Nanobody designs against 3-hydroxyacyl-[acyl-carrier-protein] dehydratase

Target, 3-hydroxyacyl-[acyl-carrier-protein] dehydratase from Bacteroidales: MELLNNFFTIKSVETAGESANYTVSLNAGHAIYKAHFPEMPVTPGVCIIQMAVELLSYQLEKKLNIQTIKNVKFLSVISPDETPEVGYSIQGVKEADGVVEAKVTVASGEKTFAKISLICKTA

Starting nanobody, numbered sequentially along the chain: EVQLVESGGGLVQAGGSLRLSCVASGIQYDLLYMAWYRQPPGNERDWVATIVEERTKYADSVKGRFTVSRDNAKNTLYLQMNSLEPEDTATYYCWDNMALIWGQGTLVTVSS

Backbone model:
Amino acid sequence: MELLNNFFTIKSVETAGESANYTVSLNAGHAIYKAHFPEMPVTPGVCIIQMAVELLSYQLEKKLNIQTIKNVKFLSVISPDETPEVGYSIQGVKEADGVVEAKVTVASGEKTFAKISLICKTA
Amino acid sequence: EVQLVESGGGLVQAGGSLRLSCVASGIQYDLLYMAWYRQPPGNERDWVATIVEERTKYADSVKGRFTVSRDNAKNTLYLQMNSLEPEDTATYYCWDNMALIWGQGTLVTVSS
Repeated sequence: MELLNNFFTIKSVETAGESANYTVSLNAGHAIYKAHFPEMPVTPGVCIIQMAVELLSYQLEKKLNIQTIKNVKFLSVISPDETPEVGYSIQGVKEADGVVEAKVTVASGEKTFAKISLICKTA
Repeated sequence: EVQLVESGGGLVQAGGSLRLSCVASGIQYDLLYMAWYRQPPGNERDWVATIVEERTKYADSVKGRFTVSRDNAKNTLYLQMNSLEPEDTATYYCWDNMALIWGQGTLVTVSS
């Protein structure tokens, strides 16, 4: 399922060397949020991970499939009501032999929501 | 893949207590957003309680009687049900909002 331009949109990107820092806007009106407690919407963890994969795919201009999630930590929930825009910092991108590795930090200001270490395979 | 398995259901007399457990397996992260639902016989699935990080919220029909909690070290969500009434008779389901999955359910029958 593709989330880009449906569940979230890219507002801006800033690159520094090999890293890219995305600001994304969450679609608070998405059915995912309305199906489970409209009064307390929370971004599902699977969506947080899929957004990271889609941003990496966007950055590299390649279709990527998750091969392995080496590590994921969800430190705090992301509510679109409290944090309508969230930052995705993609770092440590390494690409070899059809395998792409990256480390992703999901944050807003000084608050960190998630840290994800991905191994993807090019389609 | 993530799986949720509920247990602790059974037959209890009105006024009694039960503690339900929901054990998550195959997860790689803490249980940050979990909920309990119930489906009375012949009816739709109703929301019972939610725990999000350290915050809890309850349906009006169970406030003061039910307590949701979790133990992330054991990947387990709990529902402590006190002062049970026949209207609490239902199959109780665990929901993980981070993984978007349901458990299989555990039947609670409250007799008068």

All structures and binding outcomes here are computed predictions, not measurements.

1. With tyrosine in place of Trp95 in the binder's CDR3, predicted target affinity is similar to that of the starting design. Trp95 rests against target His36, whereas the smaller tyrosine finds no steady partner. Binder Tyr33 and Val52 lose contact with target Met40, and Val52 replaces framework Trp47 against target Phe37. These changes appear to cost little overall. The starting design remains the reference, the best so far and the base for the next mutation.

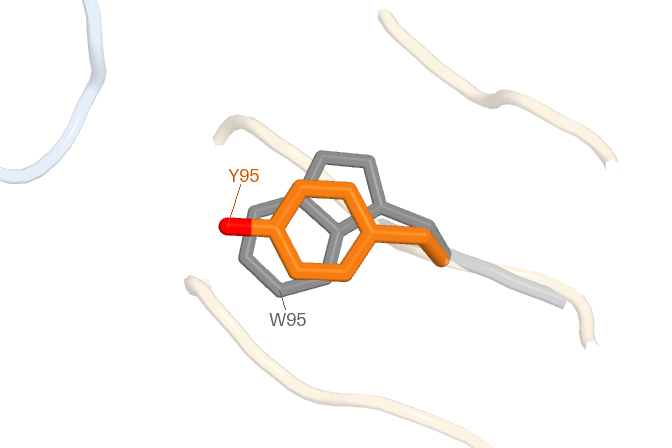
Tyrosine (orange) in place of Trp95 (gray), with the old binder laid onto the new pose; target residues, blue in other close-ups, are too distant to draw. Each close-up shows one of several predicted models, with close polar atoms joined by dashes; the text goes by what most predictions agree on, which may be fewer bonds.

2. Leucine in place of Asn97 in CDR3 gives a binder predicted to be tighter than the reference. The asparagine only grazes the target, while leucine packs against target Phe37 and Val42, a nonpolar patch that probably suits a hydrocarbon better than an amide. Binder Trp47 leaves Phe37, but CDR1 gains contacts: Tyr29 meets target Gly45, and Asp30 forms a salt bridge with target Lys73 and a hydrogen bond to the backbone of target Phe74. This design becomes the reference.

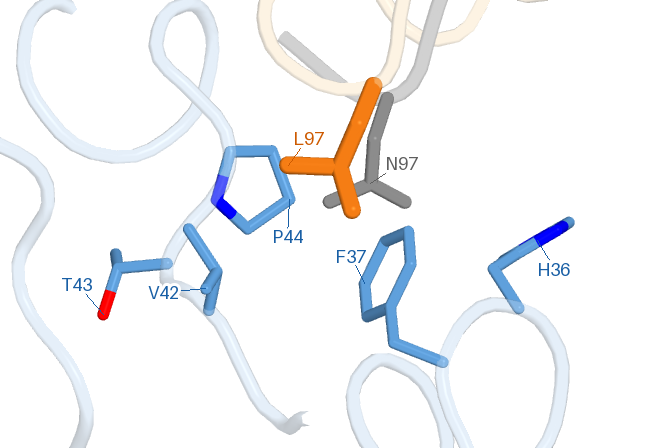
Leucine in place of Asn97, with target His36, Phe37, Val42, Thr43 and Pro44.

3. For target binding, combining tyrosine in place of Asp30 and serine in place of Leu32 in CDR1 with phenylalanine in place of Leu97 in CDR3 is predicted to be highly detrimental. No reliable pose emerges. The mutations remove the charge that pairs with target Lys73, the leucine lying along target Phe74 to Val77, and the leucine against target Phe37 and Val42. Their effects cannot be separated, and none is kept.

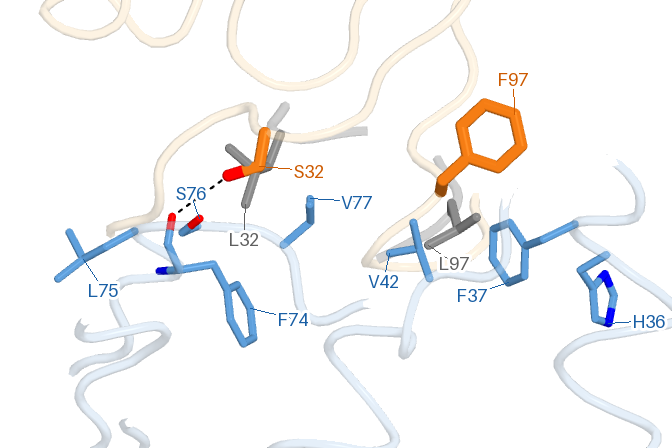
Phenylalanine in place of Leu97 and serine in place of Leu32, with target His36, Phe37, Val42 and Phe74 to Val77.

4. With threonine in place of Gln28 in CDR1, predicted affinity is lower than the reference's. Glutamine only brushes target Val72, and threonine only brushes target Ile69. The cost may be indirect, since the neighboring Tyr29 and Asp30 lose the contacts gained in design 2.

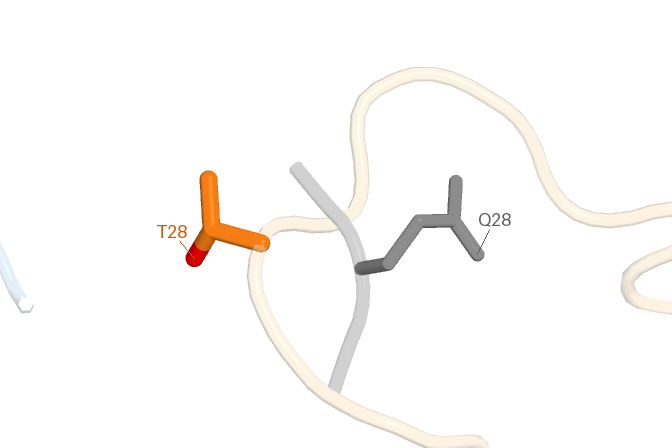
Threonine in place of Gln28, with the old binder laid onto the new pose and no target residue near enough to draw.

5. Arginine in place of Asp30 in CDR1 gives a binder modelled as looser than the reference. The salt bridge to target Lys73 and the hydrogen bond to target Phe74 disappear, and binder Tyr29 leaves target Gly45. Arginine merely skims target Phe74 and Leu75. Reversing the charge beside a lysine plausibly hurts when nothing compensates.

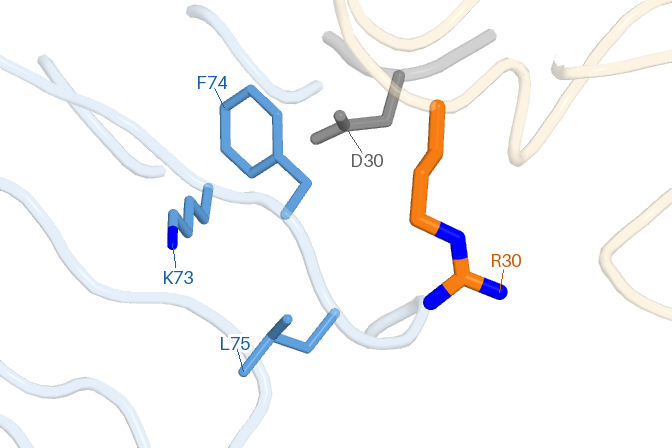
Arginine in place of Asp30, with target Lys73, Phe74 and Leu75.

6. As far as predicted binding goes, phenylalanine in place of Leu100 in CDR3 is strongly detrimental. Leucine fits against target Phe37, Pro44 and Val46, whereas the mutant cannot be placed with confidence. Both side chains are hydrophobic, so the ring's bulk or shape is the likely problem.

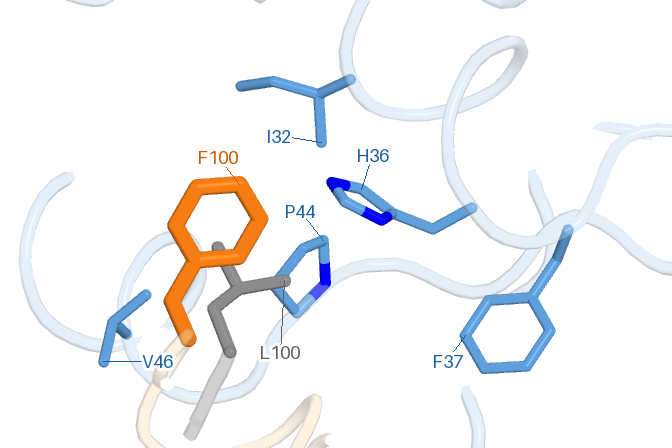
Phenylalanine in place of Leu100, with target Ile32, His36, Phe37, Pro44 and Val46.

7. With glutamate in place of Met98 in CDR3, computed affinity is far below the reference's. Met98 packs against target Gly45 and Phe74, and its backbone hydrogen-bonds to the backbone of target Gly45 and Val46, both in a helix. The mutant has no dependable pose, perhaps because burying a carboxylate in this nonpolar spot is costly.

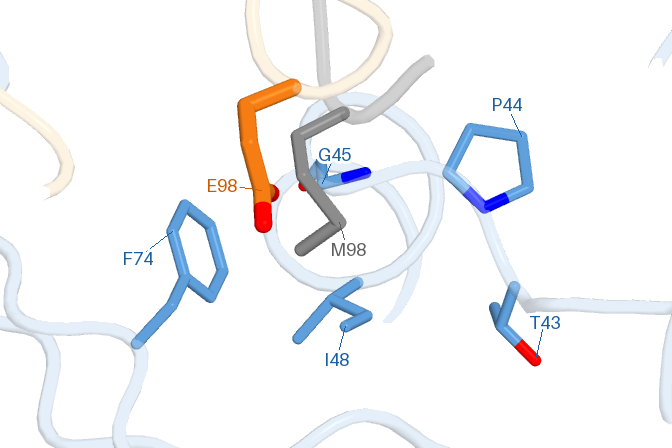
Glutamate in place of Met98, with target Thr43, Pro44, Gly45, Ile48 and Phe74.

8. Histidine in place of Tyr33 in CDR1 yields a binder expected to be much looser than the reference. Tyrosine leans on target Val42, while the histidine design settles into no convincing pose. A smaller, more polar ring may cover the valine poorly.

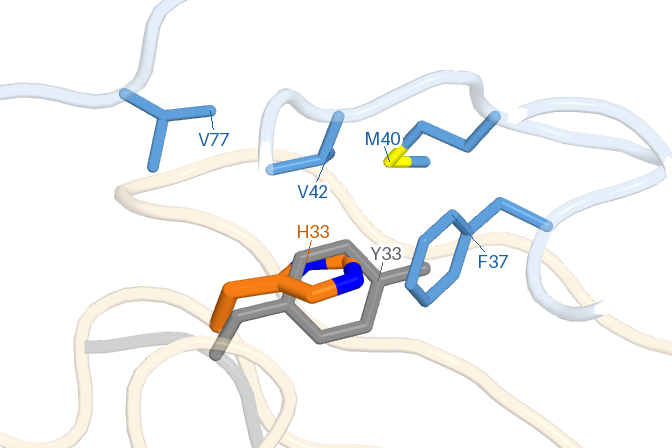
Histidine in place of Tyr33, with target Phe37, Met40, Val42 and Val77.

9. For modelled binding, alanine in place of Val52 in CDR2 is highly detrimental. Valine packs against target Met40 and Val77, which alanine scarcely reaches, and the CDR1 contacts gained in design 2 are lost. Binder Arg55 gains a salt bridge to target Glu82 and binder Lys57 meets Met40, but these apparently cannot make up for the losses.

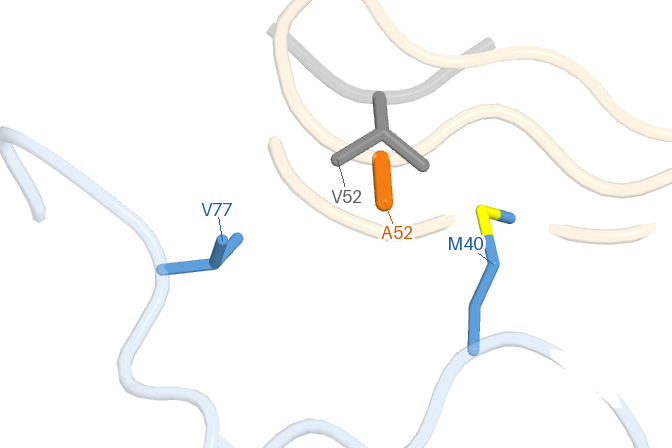
Alanine in place of Val52, with target Met40 and Val77.

10. With histidine in place of Leu97 in CDR3, predicted affinity is lower than the reference's. Packing against target Phe37 and Val42 gives way to faint contact with target Pro44 and Gly45, and the CDR1 gains of design 2 vanish. Histidine and asparagine both trail leucine, suggesting a preference for a nonpolar side chain here.

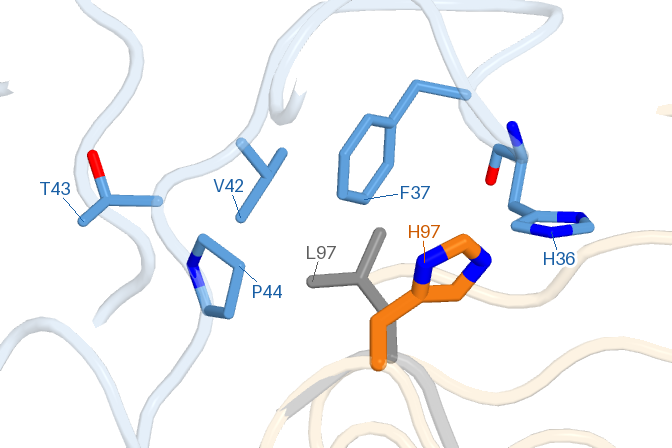
Histidine in place of Leu97, with target His36, Phe37, Val42, Thr43 and Pro44.

11. Tryptophan in place of Tyr33 in CDR1 gives a binder predicted to be far looser than the reference. Tryptophan still meets target Val42, but the pose shifts. Binder Tyr29 trades target Gly45 for Val72, and binder Asp30 loses its bonds to target Lys73 and Phe74. With histidine also faring badly, this position seems to suit tyrosine's size and shape.

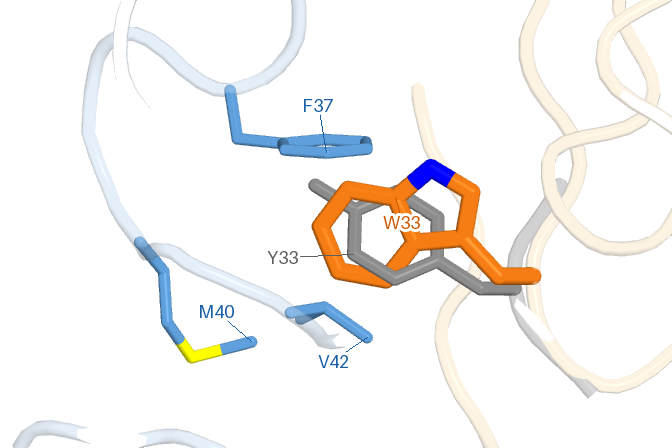
Tryptophan in place of Tyr33, with target Phe37, Met40 and Val42.

12. In terms of predicted binding, valine in place of Ile27 in CDR1 is detrimental. Isoleucine reaches target Ile69, while valine, one carbon smaller, holds no lasting contact. Binder Tyr29 and Asp30 again lose their gains from design 2, so the longer side chain may help seat the loop. Design 2 remains the reference.

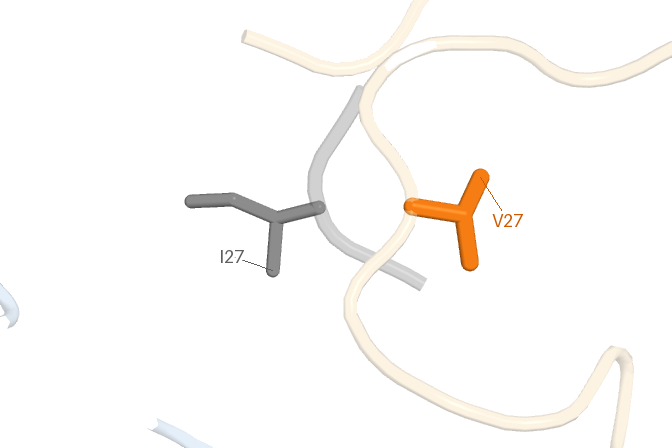
Valine in place of Ile27, with the old binder laid onto the new pose and no target residue near enough to draw.

13. With threonine in place of Gln28 and arginine in place of Asp30 in CDR1, plus phenylalanine in place of Ala99 in CDR3, predicted affinity is higher than the reference's. Alanine hardly reaches target Val46, whereas phenylalanine packs against Val72 and Phe74 on a target strand. Thr28 hydrogen-bonds to target Asn71 and the Val72 backbone, while Arg30 gives up the aspartate's bonds. Binder Tyr29 moves from target Gly45 and Phe74 to Lys73 and Leu75, and binder Leu97 gains target Pro44. Each CDR1 mutation is unfavorable alone, which points to Phe99 or to an effect of the combination. All three carry forward in the new reference.

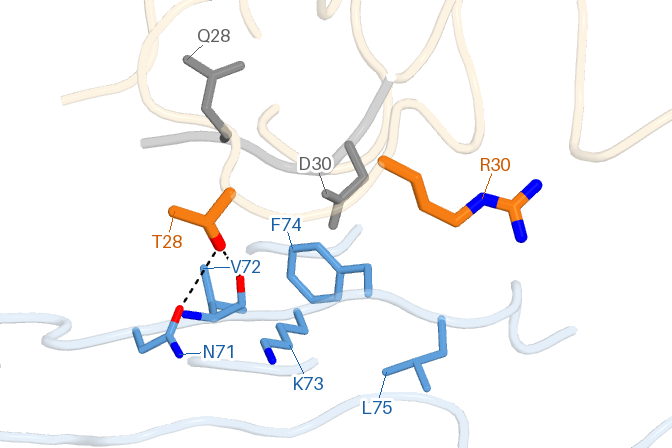
Arginine in place of Asp30 and threonine in place of Gln28, with target Asn71 to Leu75.

14. Glycine in place of Leu32 and phenylalanine in place of Tyr33 in CDR1, with histidine in place of Arg55 in CDR2, give a binder computed to be much looser than the reference. No trustworthy pose results. In the reference, Leu32 covers target Phe74 to Val77, Tyr33 meets target Phe37 and Val42, and Arg55 lies against target Met40. Deleting the leucine side chain could be costly, but no mutation is isolated.

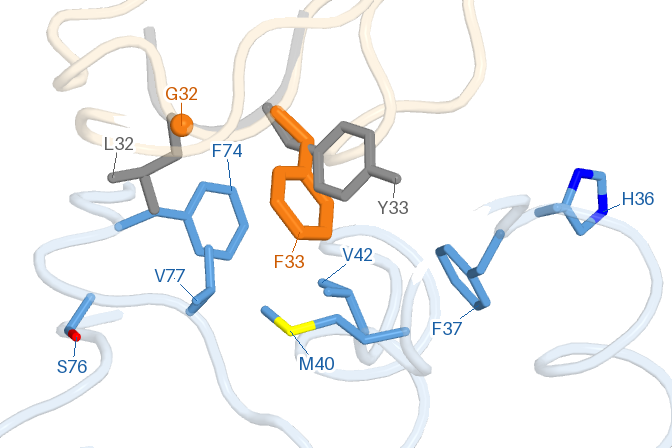
Phenylalanine in place of Tyr33 and glycine in place of Leu32, with target residues including Phe37, Val42, Phe74 and Val77.

15. For predicted binding, histidine in place of Leu32 in CDR1, together with aspartate in place of Glu53 and lysine in place of Arg55 in CDR2, is strongly detrimental. The pose is too uncertain to read. Glu53 in the reference hydrogen-bonds to target Ser76 and the backbone of target Val77, which the shorter aspartate may not reach. Disturbed packing at binder positions 32 or 55 could equally be responsible.

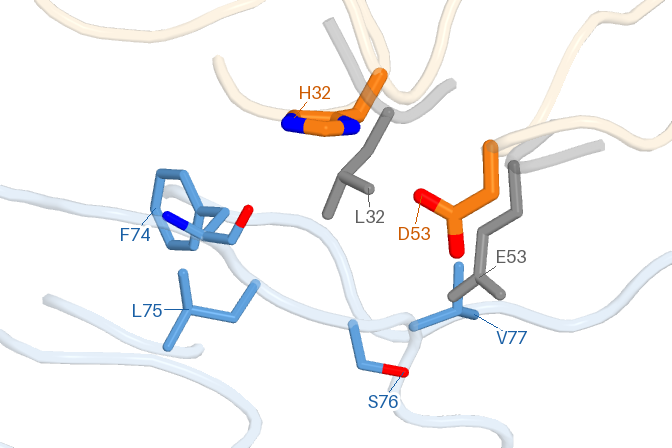
Histidine in place of Leu32 and aspartate in place of Glu53, with target Phe74 to Val77.

16. With leucine in place of Tyr29 in CDR1, and tyrosine in place of Trp95 and phenylalanine in place of Leu97 in CDR3, expected affinity is far below the reference's. Leu29 loses the tyrosine's hold on target Lys73 and Leu75, and Tyr95 only grazes target His36. Phe97 makes glancing contacts where leucine packs against target His36, Val42 and Pro44. Tyr95 alone is about neutral in design 1, hinting at the other mutations, though the background differs.

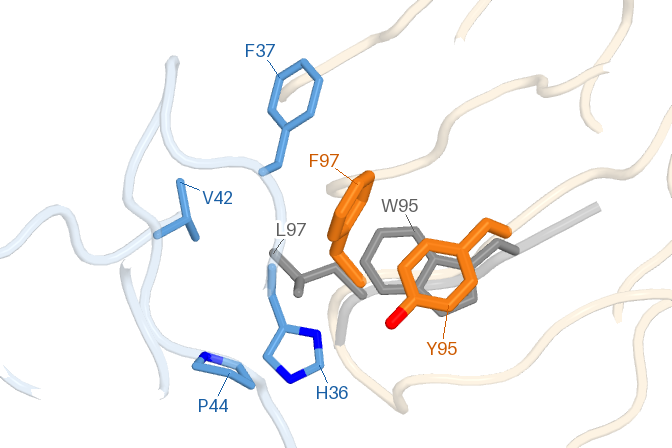
Phenylalanine in place of Leu97 and tyrosine in place of Trp95, with target His36, Phe37, Val42 and Pro44.

17. Tryptophan in place of Thr28 in CDR1 gives a binder predicted to be tighter than the reference. The hydrogen bonds to target Asn71 and Val72 are lost and tryptophan has no steady partner, so its own contacts do not explain the gain. The loop may sit better, as binder Ile27 now meets target Val72, and binder Arg30 packs against target Leu75 and hydrogen-bonds to its backbone. This design becomes the reference.

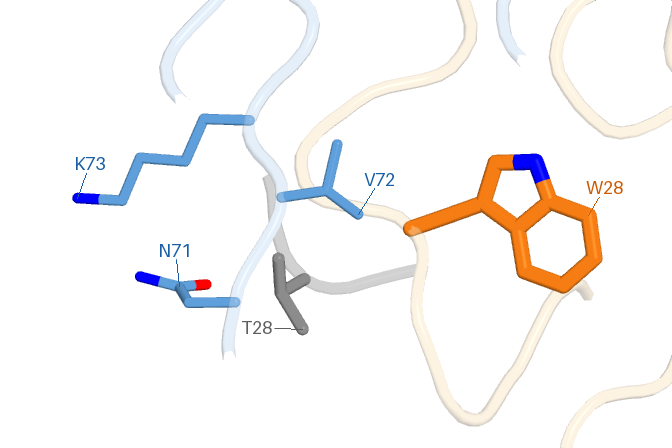
Tryptophan in place of Thr28, with target Asn71, Val72 and Lys73.

18. As far as computed binding goes, threonine in place of Phe99 in CDR3 is highly detrimental. The ring's packing against target Val72 and Phe74 gives way to a light touch on target Val46. Binder Arg30 also stops packing against target Leu75, as does binder Leu97 against target Val42 and Pro44. This single mutation supports a role for Phe99, probably as a large hydrophobic cover for the strand.

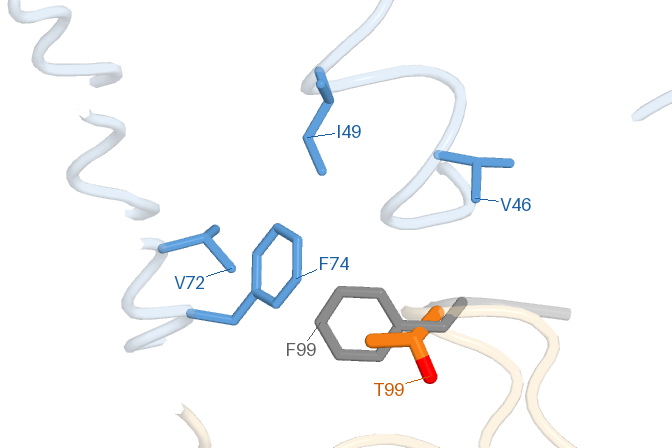
Threonine in place of Phe99, with target Val46, Ile49, Val72 and Phe74.

The best overall is design 17, which carries Trp28, Arg30, Leu97 and Phe99. It has a confidently modelled interface and is predicted to bind far better than the starting nanobody.

Final sequence: EVQLVESGGGLVQAGGSLRLSCVASGIWYRLLYMAWYRQPPGNERDWVATIVEERTKYADSVKGRFTVSRDNAKNTLYLQMNSLEPEDTATYYCWDLMFLIWGQGTLVTVSS

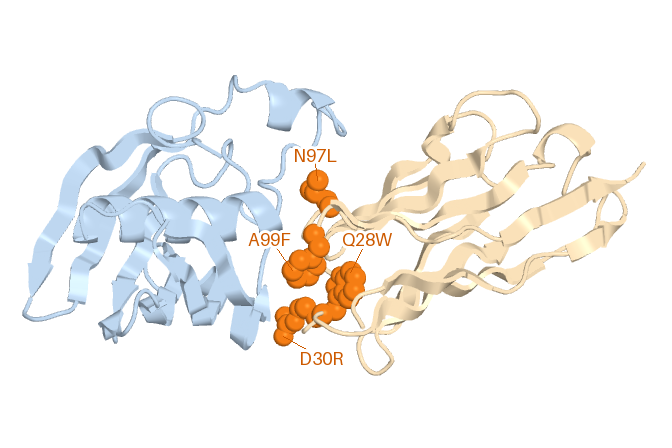
The final complex, with the target pale blue, the binder pale orange and side chains that differ from the start as orange spheres.

Against this target, the predictions favor a hydrophobic CDR3. Leu97 rests on the target loop around His36, Val42 and Pro44, Phe99 covers target Val72 and Phe74, and Leu100 meets target Val46. Met98 combines nonpolar packing with backbone hydrogen bonds to the target helix. Elsewhere, the predictions favor tyrosine at binder position 33 against target Val42, and enough aliphatic bulk at positions 27 and 52 to reach the target. Binder Tyr29, Leu32 and Glu53 line target Lys73 to Val77, and binder Arg55 and Lys57 pair with target Glu82 and Glu39, though none is tested alone.

The predictions disfavor a negative charge at binder position 98, polar side chains at 97, small ones at 52 or 99, phenylalanine at 100, and histidine or tryptophan at 33. Positions 28 and 30 appear to depend on context, and are best judged by how the whole of CDR1 sits against the target.